The target is a bacterial DUF4304 domain-containing protein, or possibly one domain of it.

Target sequence: MSPKLAIPPEVRAEVERKIAEFNRKHLRGRAAYTARFRGRYVYVGREVAYDSPAPIFRLTYNGAMDNWDFAIYKYTSERYDPDEWFFPGAGKVDGTVEGALQAGLMAYPI

Starting nanobody, numbered sequentially along the chain: QVQLVESGGGLVQAEGSLRLSCLVSGDLFSFVPIGWYRQAPGKQREFVARIASNGRTSYADSVRGRFTISKDNSKKTLYLQMGSLQPEDTAVYYCRLGWGDRYWGQGTQVTVSS

Predicted starting complex, target first:
């Protein structure tokens, strides 16, 4: 939609903080979510030992920390699909980073 | 086939109230987030409010405290209660199902006169 919604540095920092907290609290060294920022998108992947981060989902910034759009990564088509909702954990998607992280863990368990 | 039909727009005086409805066909209504966006003349479309399947609501700062989003799953209808309306709220209001680009309504005009 609009490029005026590029992710501000303070929002990037808050996303990174929420990911770090989730990794510590819920993944506890078994894996780690990582984020790559490009324009208004956050590409969230997950590392397991020795492997490059596997793509899990993408977030799209819409001006608030509680209004992120979500797209699950589909390995069969090798793309993020914002119109896919039939996956384990879709019900956790609520516009927050935490909800998205929980959805990703349910869709792609460790 | 999912269709979204907005209604309830119109002309209203400043400080007035208006209630928008969005009727959604199909089974997705209860399972994905649904929300309102608006576009004023010459401006880009902007987020207004969203309600997730778990009931969590989110609002743009410009409408927080004045607008209330709600839904009725049995009627497959999304609502936006708009209070304390100001001329800057004048826009076409769109409902959007999900978090992709596929499911948008046609829009309903809201005009707030001073």
């Amino acid at each position: 939609m609009s490029p005026k919604l590029a992710i501000p540095p303070e929002v990037r920092a808050e996303v990174e903080r929420k990911i770090a907290e989730f990794n510590r609290k819920h993944l506890r060294g078994r894996a780690a979510y990582t984020a790559r920022f490009r324009g208004r998108y956050v590409y969230v992947g997950r590392e397991v030992a020795y492997d490059s981060p596997a793509p899990i989902f993408r977030l799209t910034y819409n001006g608030a920390m509680d209004n992120w759009d979500f797209a699950i990564y589909k390995y069969t088509s090798e793309r993020y699909d914002p119109d896919e909702w039939f996956f384990p954990g879709a019900g956790k998607v609520d516009g927050t980073v935490e909800g998205a992280l929980q959805a990703g863990l349910m869709a792609y368990p460790i | 086939q999912v269709q979204l039909v907005e209604s309830g727009g119109g002309l209203v005086q400043a400080e007035g109230s208006l209630r928008l409805s969005c009727l959604v066909s199909g089974d997705l209504f209860s399972f994905v987030p649904i929300g309102w966006y608006r576009q004023a003349p010459g401006k880009q479309r902007e987020f207004v409010a969203r309600i997730a399947s778990n009931g969590r609501t989110s609002y743009a700062d410009s409408v927080r405290g004045r607008f209330t989003i709600s839904k009725d799953n049995s009627k497959k209808t999304l609502y936006l209660q708009m209070g304390s309306l100001q001329p800057e709220d004048t826009a076409v209001y769109y409902c959007r199902l999900g978090w992709g680009d596929r499911y948008w309504g046609q829009g309903t005009q809201v005009t707030v006169s001073s």

Nothing here is measured in a laboratory, and every structure and outcome is a computed prediction.

Consider the binder replacements P33→W in CDR1 and G100→S in CDR3. Predicted affinity falls relative to the starting design, which remains the incumbent. Originally P33 only grazes the target's V93, and G100 lies lightly against its P82 and D83. The variant cannot be placed reliably, so there are no new contacts to read. Both side chains grow, and crowding at either site is a possible cause.

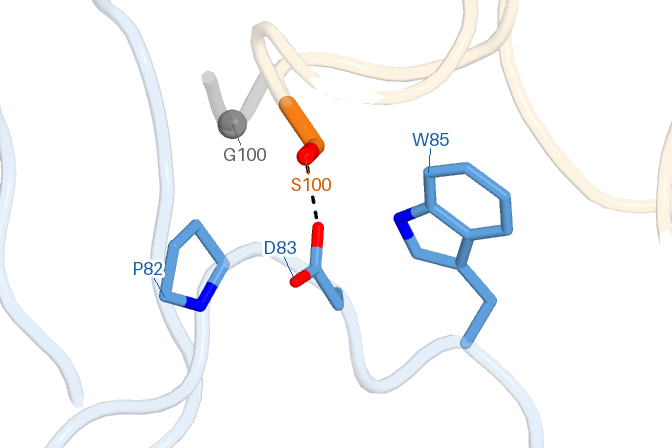
The binder's G100→S is shown near target P82, D83 and W85, with the old side chain gray, the new one orange and target residues blue. The close-ups each come from a single predicted structure, whose polar contacts are dashed; the description keeps to bonds found in a majority of the models.

Carrying L28→F in CDR1, the binder is predicted to bind better, and this variant becomes the incumbent. The leucine rests against the target's W85 and F86, whereas the phenylalanine is seen against W85 alone. The binder's R50 also loses its hydrogen bond to the backbone of target N67. An aromatic ring is a reasonable partner for tryptophan, but these contacts do not explain the gain.

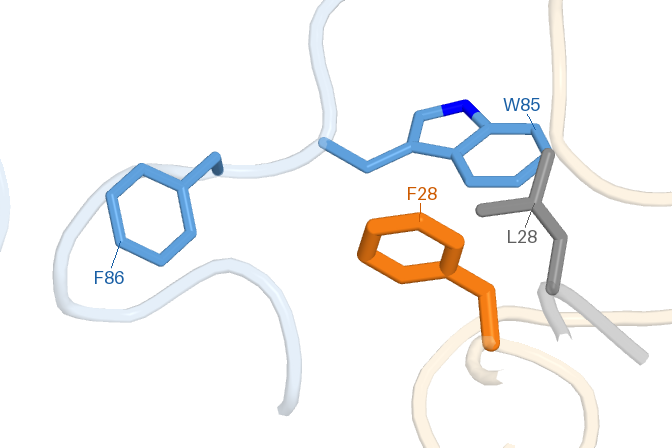
L28→F is shown with target W85 and F86.

The binder is next altered by S53→G in CDR2 and W99→F in CDR3. Its modelled grip tightens greatly, and both replacements are carried forward. S53 hydrogen-bonds to the backbone of target G91, while glycine makes no lasting contact. W99 spreads over target D69, F70, P82, W85, F87 and V93 and hydrogen-bonds to the backbone of F70 and P82. The smaller F99 keeps only the packing against D69, F70 and W85.

Elsewhere, the binder's R50, S58 and R96 give up polar links to target W68, D66 and D69, respectively. In exchange, binder F31 settles against the target's helical A90 and G91, and binder P33 meets W85. Trimming the side chains may let CDR1 seat more snugly, though neither replacement can be credited alone.

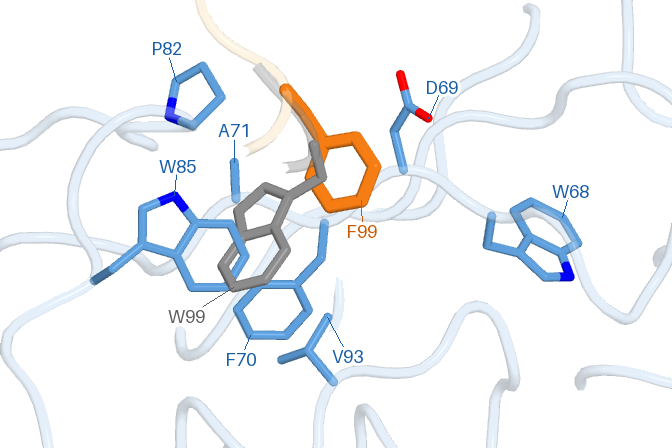
W99→F is shown among target W68, D69, F70, A71, P82, W85 and V93.

In terms of predicted binding, F99→M is a large step backward from the incumbent. Methionine retains the contacts with target D69, F70 and W85 and even reaches V93, but binder F31 leaves target G91 and binder S58 leaves target N67. Since this is the only replacement, it suggests that a greasy side chain is not enough at position 99. A flat, rigid ring probably fits beside F70 and W85 better than a flexible chain.

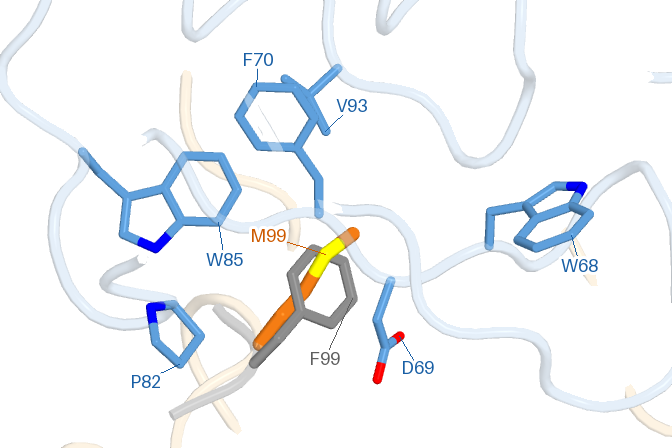
F99→M is shown with target W68, D69, F70, P82, W85 and V93.

In the variant with F28→I and F99→L, computed recognition of the target is much poorer than in the incumbent. F28, which in the incumbent now touches both target W85 and F86, gives way to an isoleucine touching only F86. L99 keeps target D69 and W85 but misses F70. The binder's R96 takes over from R50 as the salt-bridge partner of D69, and binder F31 again leaves target G91. The result agrees with a preference for a ring at 99, although I28 may share the blame.

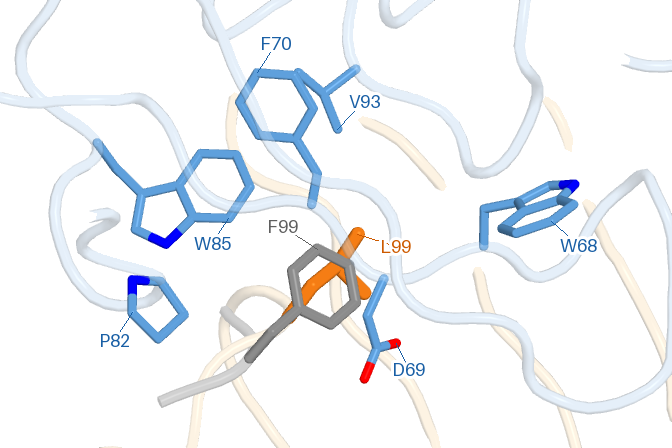
F99→L is shown with target W68, D69, F70, P82, W85 and V93.

The G98→I variant, altered in CDR3, is predicted to be far less able to bind than the incumbent. G98 just brushes the target's W85, and with isoleucine there the model finds no dependable arrangement of the complex. A light contact need not mean spare room. Glycine may be needed for its small size, or for backbone angles that a branched residue adopts poorly.

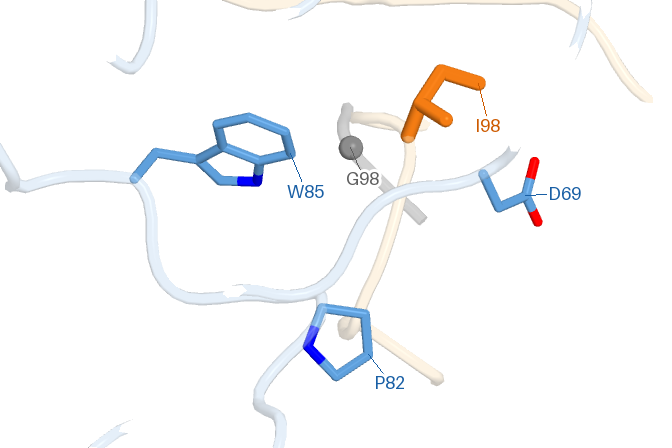
G98→I is shown near target D69, P82 and W85, with the variant laid onto the earlier design's pose.

Consider N54→D in CDR2. Relative to the incumbent, predicted affinity drops sharply. N54 hydrogen-bonds to the target's D94. Aspartate has nearly the same shape, but it lacks the amide's donor group and brings a negative charge toward another, so repulsion is a likely cause. The binder shifts, with D54 lying against target G91 and bonding to it backbone to backbone. Binder F31 moves from target A90 and G91 to F86, and binder R50 loses its salt bridge to D69.

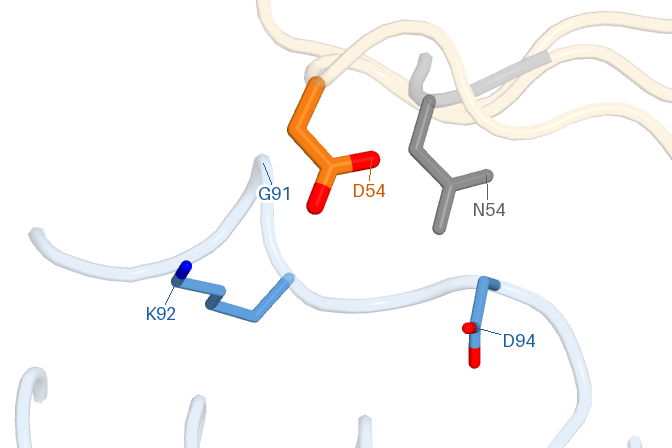
N54→D is shown with target G91, K92 and D94.

Carrying S58→L in CDR2 and R102→Y in CDR3, the binder is severely impaired in modelled binding relative to the incumbent. Leucine still touches target N67 but cannot make serine's hydrogen bond to the backbone of D66. Tyrosine preserves both the packing and the main-chain hydrogen bond that R102 makes with target D83, though it removes a positive charge beside that acid. The binder's salt bridges from R50 to D69 and from R56 to D94 also disappear, as does its F47 contact with N67. Either replacement could be responsible.

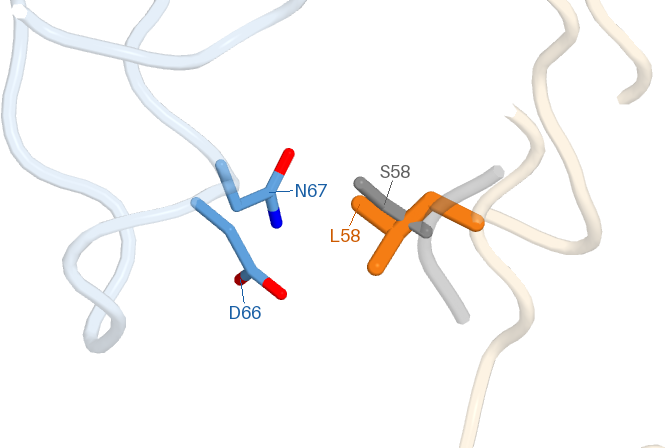
S58→L is shown with target D66 and N67.

The binder is altered by F28→N and by D101→T in CDR3. Its predicted grip stays about as it was, so the incumbent is retained. Asparagine gives up the packing of F28 against target W85 and F86. Threonine keeps the hydrogen bond to target D83, which comes from the binder's main chain and so needs no particular side chain. Either the packing at 28 is dispensable, or its loss is offset, perhaps by removing a negative charge near D83.

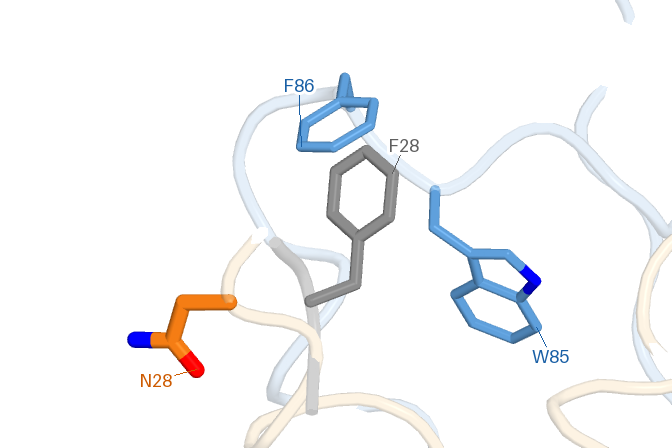
F28→N is shown with target W85 and F86.

In terms of computed binding, R50→T in CDR2 is a step backward from the incumbent. The long arginine hydrogen-bonds to target N67 and forms a salt bridge with D69, while the short, neutral threonine scarcely reaches N67. Binder R56 also loses its salt bridge to target D94, and binder S58 its bond to the backbone of D66. Arginine's reach and charge appear to suit this polar, acidic stretch and may steady its CDR2 neighbours.

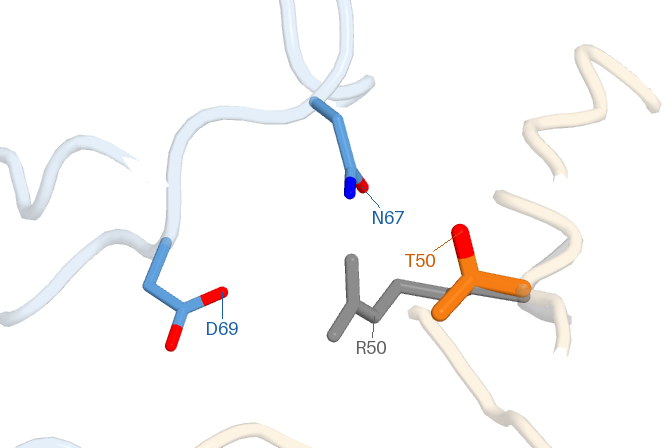
R50→T is shown with target N67 and D69.

In the F28→L variant, predicted recognition improves over the incumbent, and the replacement is carried forward. Both side chains lie against target W85 and F86, so the contacts offer no explanation. This replacement undoes the earlier L28→F, which was itself favored when the binder still had S53 and W99. The preference at one position can evidently depend on the rest of the design, so an early choice is worth testing again.

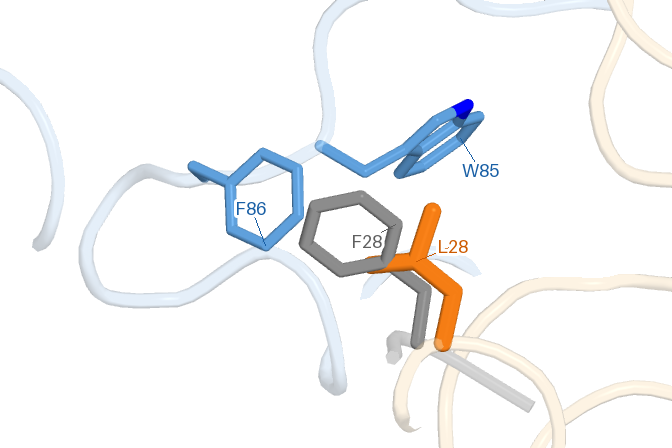
F28→L is shown with target W85 and F86.

The variant with V32→G in CDR1 and F99→W is expected to be much less able to bind than the incumbent. V32 sits against target W85, which glycine hardly reaches. W99 keeps the contacts of F99 and adds target V93, but binder P33 loses W85, and binder F31 moves from target A90 and G91 to W85 and F86. This reverses the CDR1 contacts gained when F99 arrived, hinting that the larger ring disturbs that seating. The missing valine could do so as well.

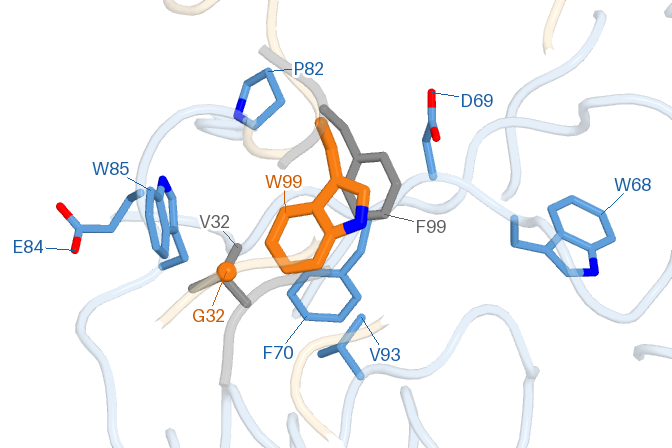
F99→W and V32→G are shown with target W68, D69, F70, P82, E84, W85 and V93.

Consider F99→T. Predicted affinity is lower than the incumbent's. Threonine still touches target D69 and hydrogen-bonds to the backbone of F70, but it no longer packs against F70 or W85. Binder S58 gains a hydrogen bond to target D66, and binder R96 a salt bridge to D69. These polar links may explain why the loss is milder than with methionine, yet they apparently cannot make up for the ring.

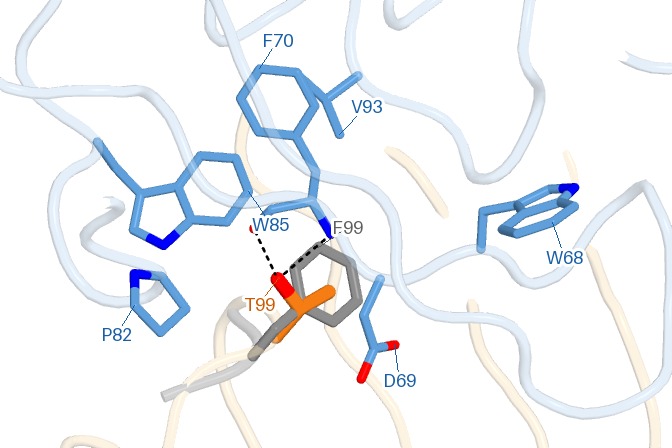
F99→T is shown with target W68, D69, F70, P82, W85 and V93.

Carrying Y103→F in CDR3, the binder is essentially unchanged in predicted binding, and the incumbent stays. Tyrosine only skims target D83, and phenylalanine rests against it somewhat more fully. The hydroxyl group seems to contribute little here.

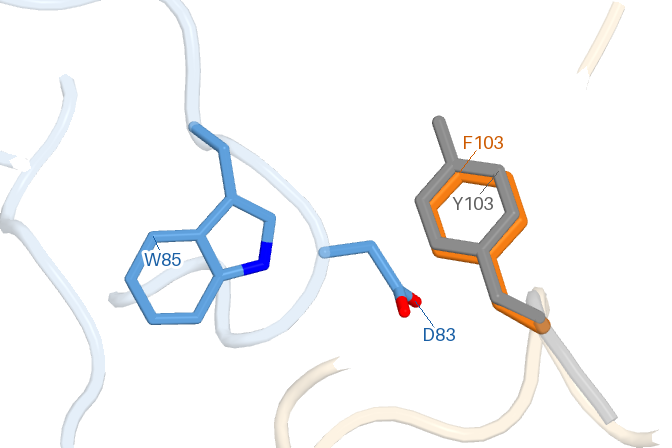
Y103→F is shown with target D83 and W85.

The binder is altered by L28→W and R50→L. Its modelled grip is much looser than the incumbent's. W28 touches target W85 but loses leucine's contact with F86, and L50 has no stable partner where arginine hydrogen-bonds to target N67. The framework residues Y37 and R45 meet the target's M1, while binder F31 leaves target G91 and binder D101 loses its bond to D83. Removing R50 is unfavorable on its own in the threonine trial, so the cost of W28 remains uncertain.

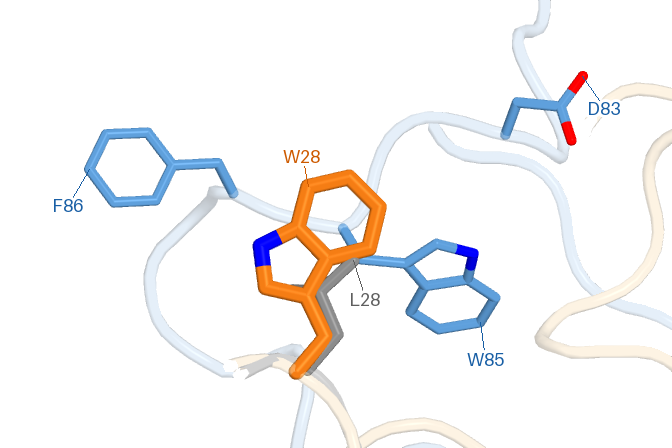
L28→W is shown with target D83, W85 and F86.

In terms of predicted binding, the CDR3 pair L97→F and Y103→L is a major step backward from the incumbent. F97 reaches target W85, where leucine has no regular contact, and L103 packs against the D83 that tyrosine only skims. Binder R102 even gains a salt bridge to D83. However, the main-chain hydrogen bonds from binder D101 and R102 to D83 are lost, and binder F31 leaves target A90. One or both replacements may reshape CDR3, at a cost greater than the new contacts repay.

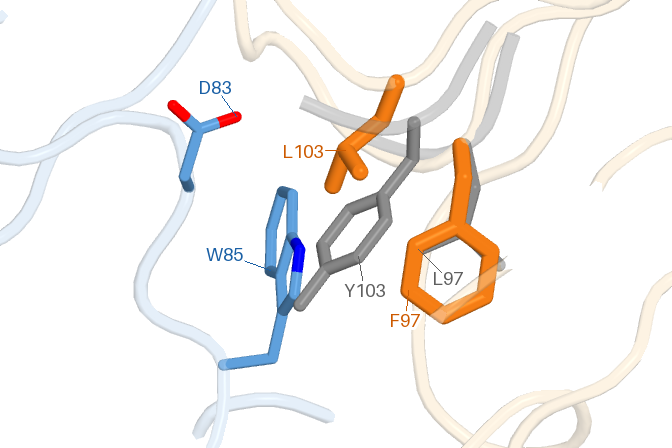
Y103→L and L97→F are shown with target D83 and W85.

In the variant with G98→D and R102→G, computed recognition is far poorer than in the incumbent. Before the change, G98 brushes target W85, and R102 lies against target D83 and bonds to it through the main chain. Afterward, no trustworthy placement emerges. Adding an acid and removing a base plausibly suits a surface bearing D69 and D83 poorly. The result also echoes G98→I, though the two replacements cannot be separated here.

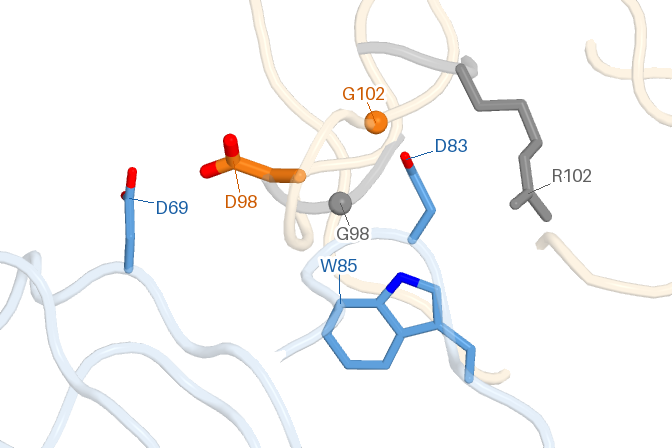
R102→G and G98→D are shown near target D69, D83 and W85, with the variant laid onto the earlier design's pose.

The best design overall is the incumbent established by F28→L. It differs from the start only by S53→G and W99→F, is predicted to bind far better, and has a confidently modelled interface.

Final sequence: QVQLVESGGGLVQAEGSLRLSCLVSGDLFSFVPIGWYRQAPGKQREFVARIAGNGRTSYADSVRGRFTISKDNSKKTLYLQMGSLQPEDTAVYYCRLGFGDRYWGQGTQVTVSS

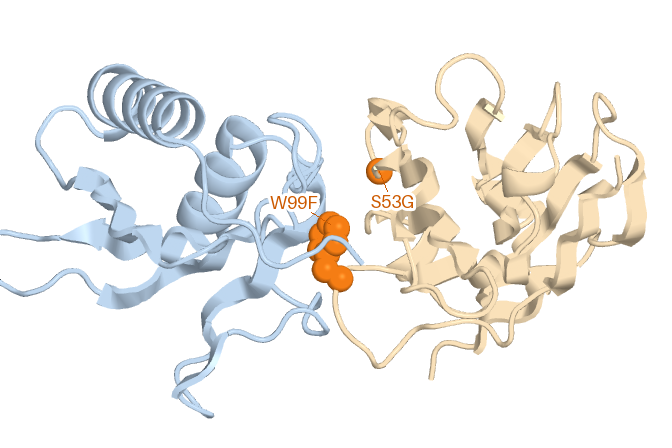
The whole final complex is shown with the target pale blue, the binder pale orange and the side chains that differ from the start as orange spheres.

The predictions favor a binder that gathers nonpolar side chains around the target's W85. Phenylalanine at binder position 99, against target D69, F70 and W85, does better than methionine or threonine, and it first appears alongside glycine at 53. Binder L28, V32 and P33 also meet W85, although position 28 seems more negotiable. Binder F31 rests on target A90 and G91, a seating disturbed in many of the weaker variants.

Around this core, the predictions favor hydrogen-bond donors and positive charge: binder R50 toward target N67 and D69, and binder N54 and R56 toward target D94. CDR3 is best left with glycine at 98 and a shape that lets the main chain of residues 100 to 102 bond to target P82 and D83, while 103 accepts either tyrosine or phenylalanine. The changes to avoid are an acid at 54, a bulky residue at 98, loss of the arginine at 50, and extra contacts that come at the expense of how CDR1 and CDR3 already sit.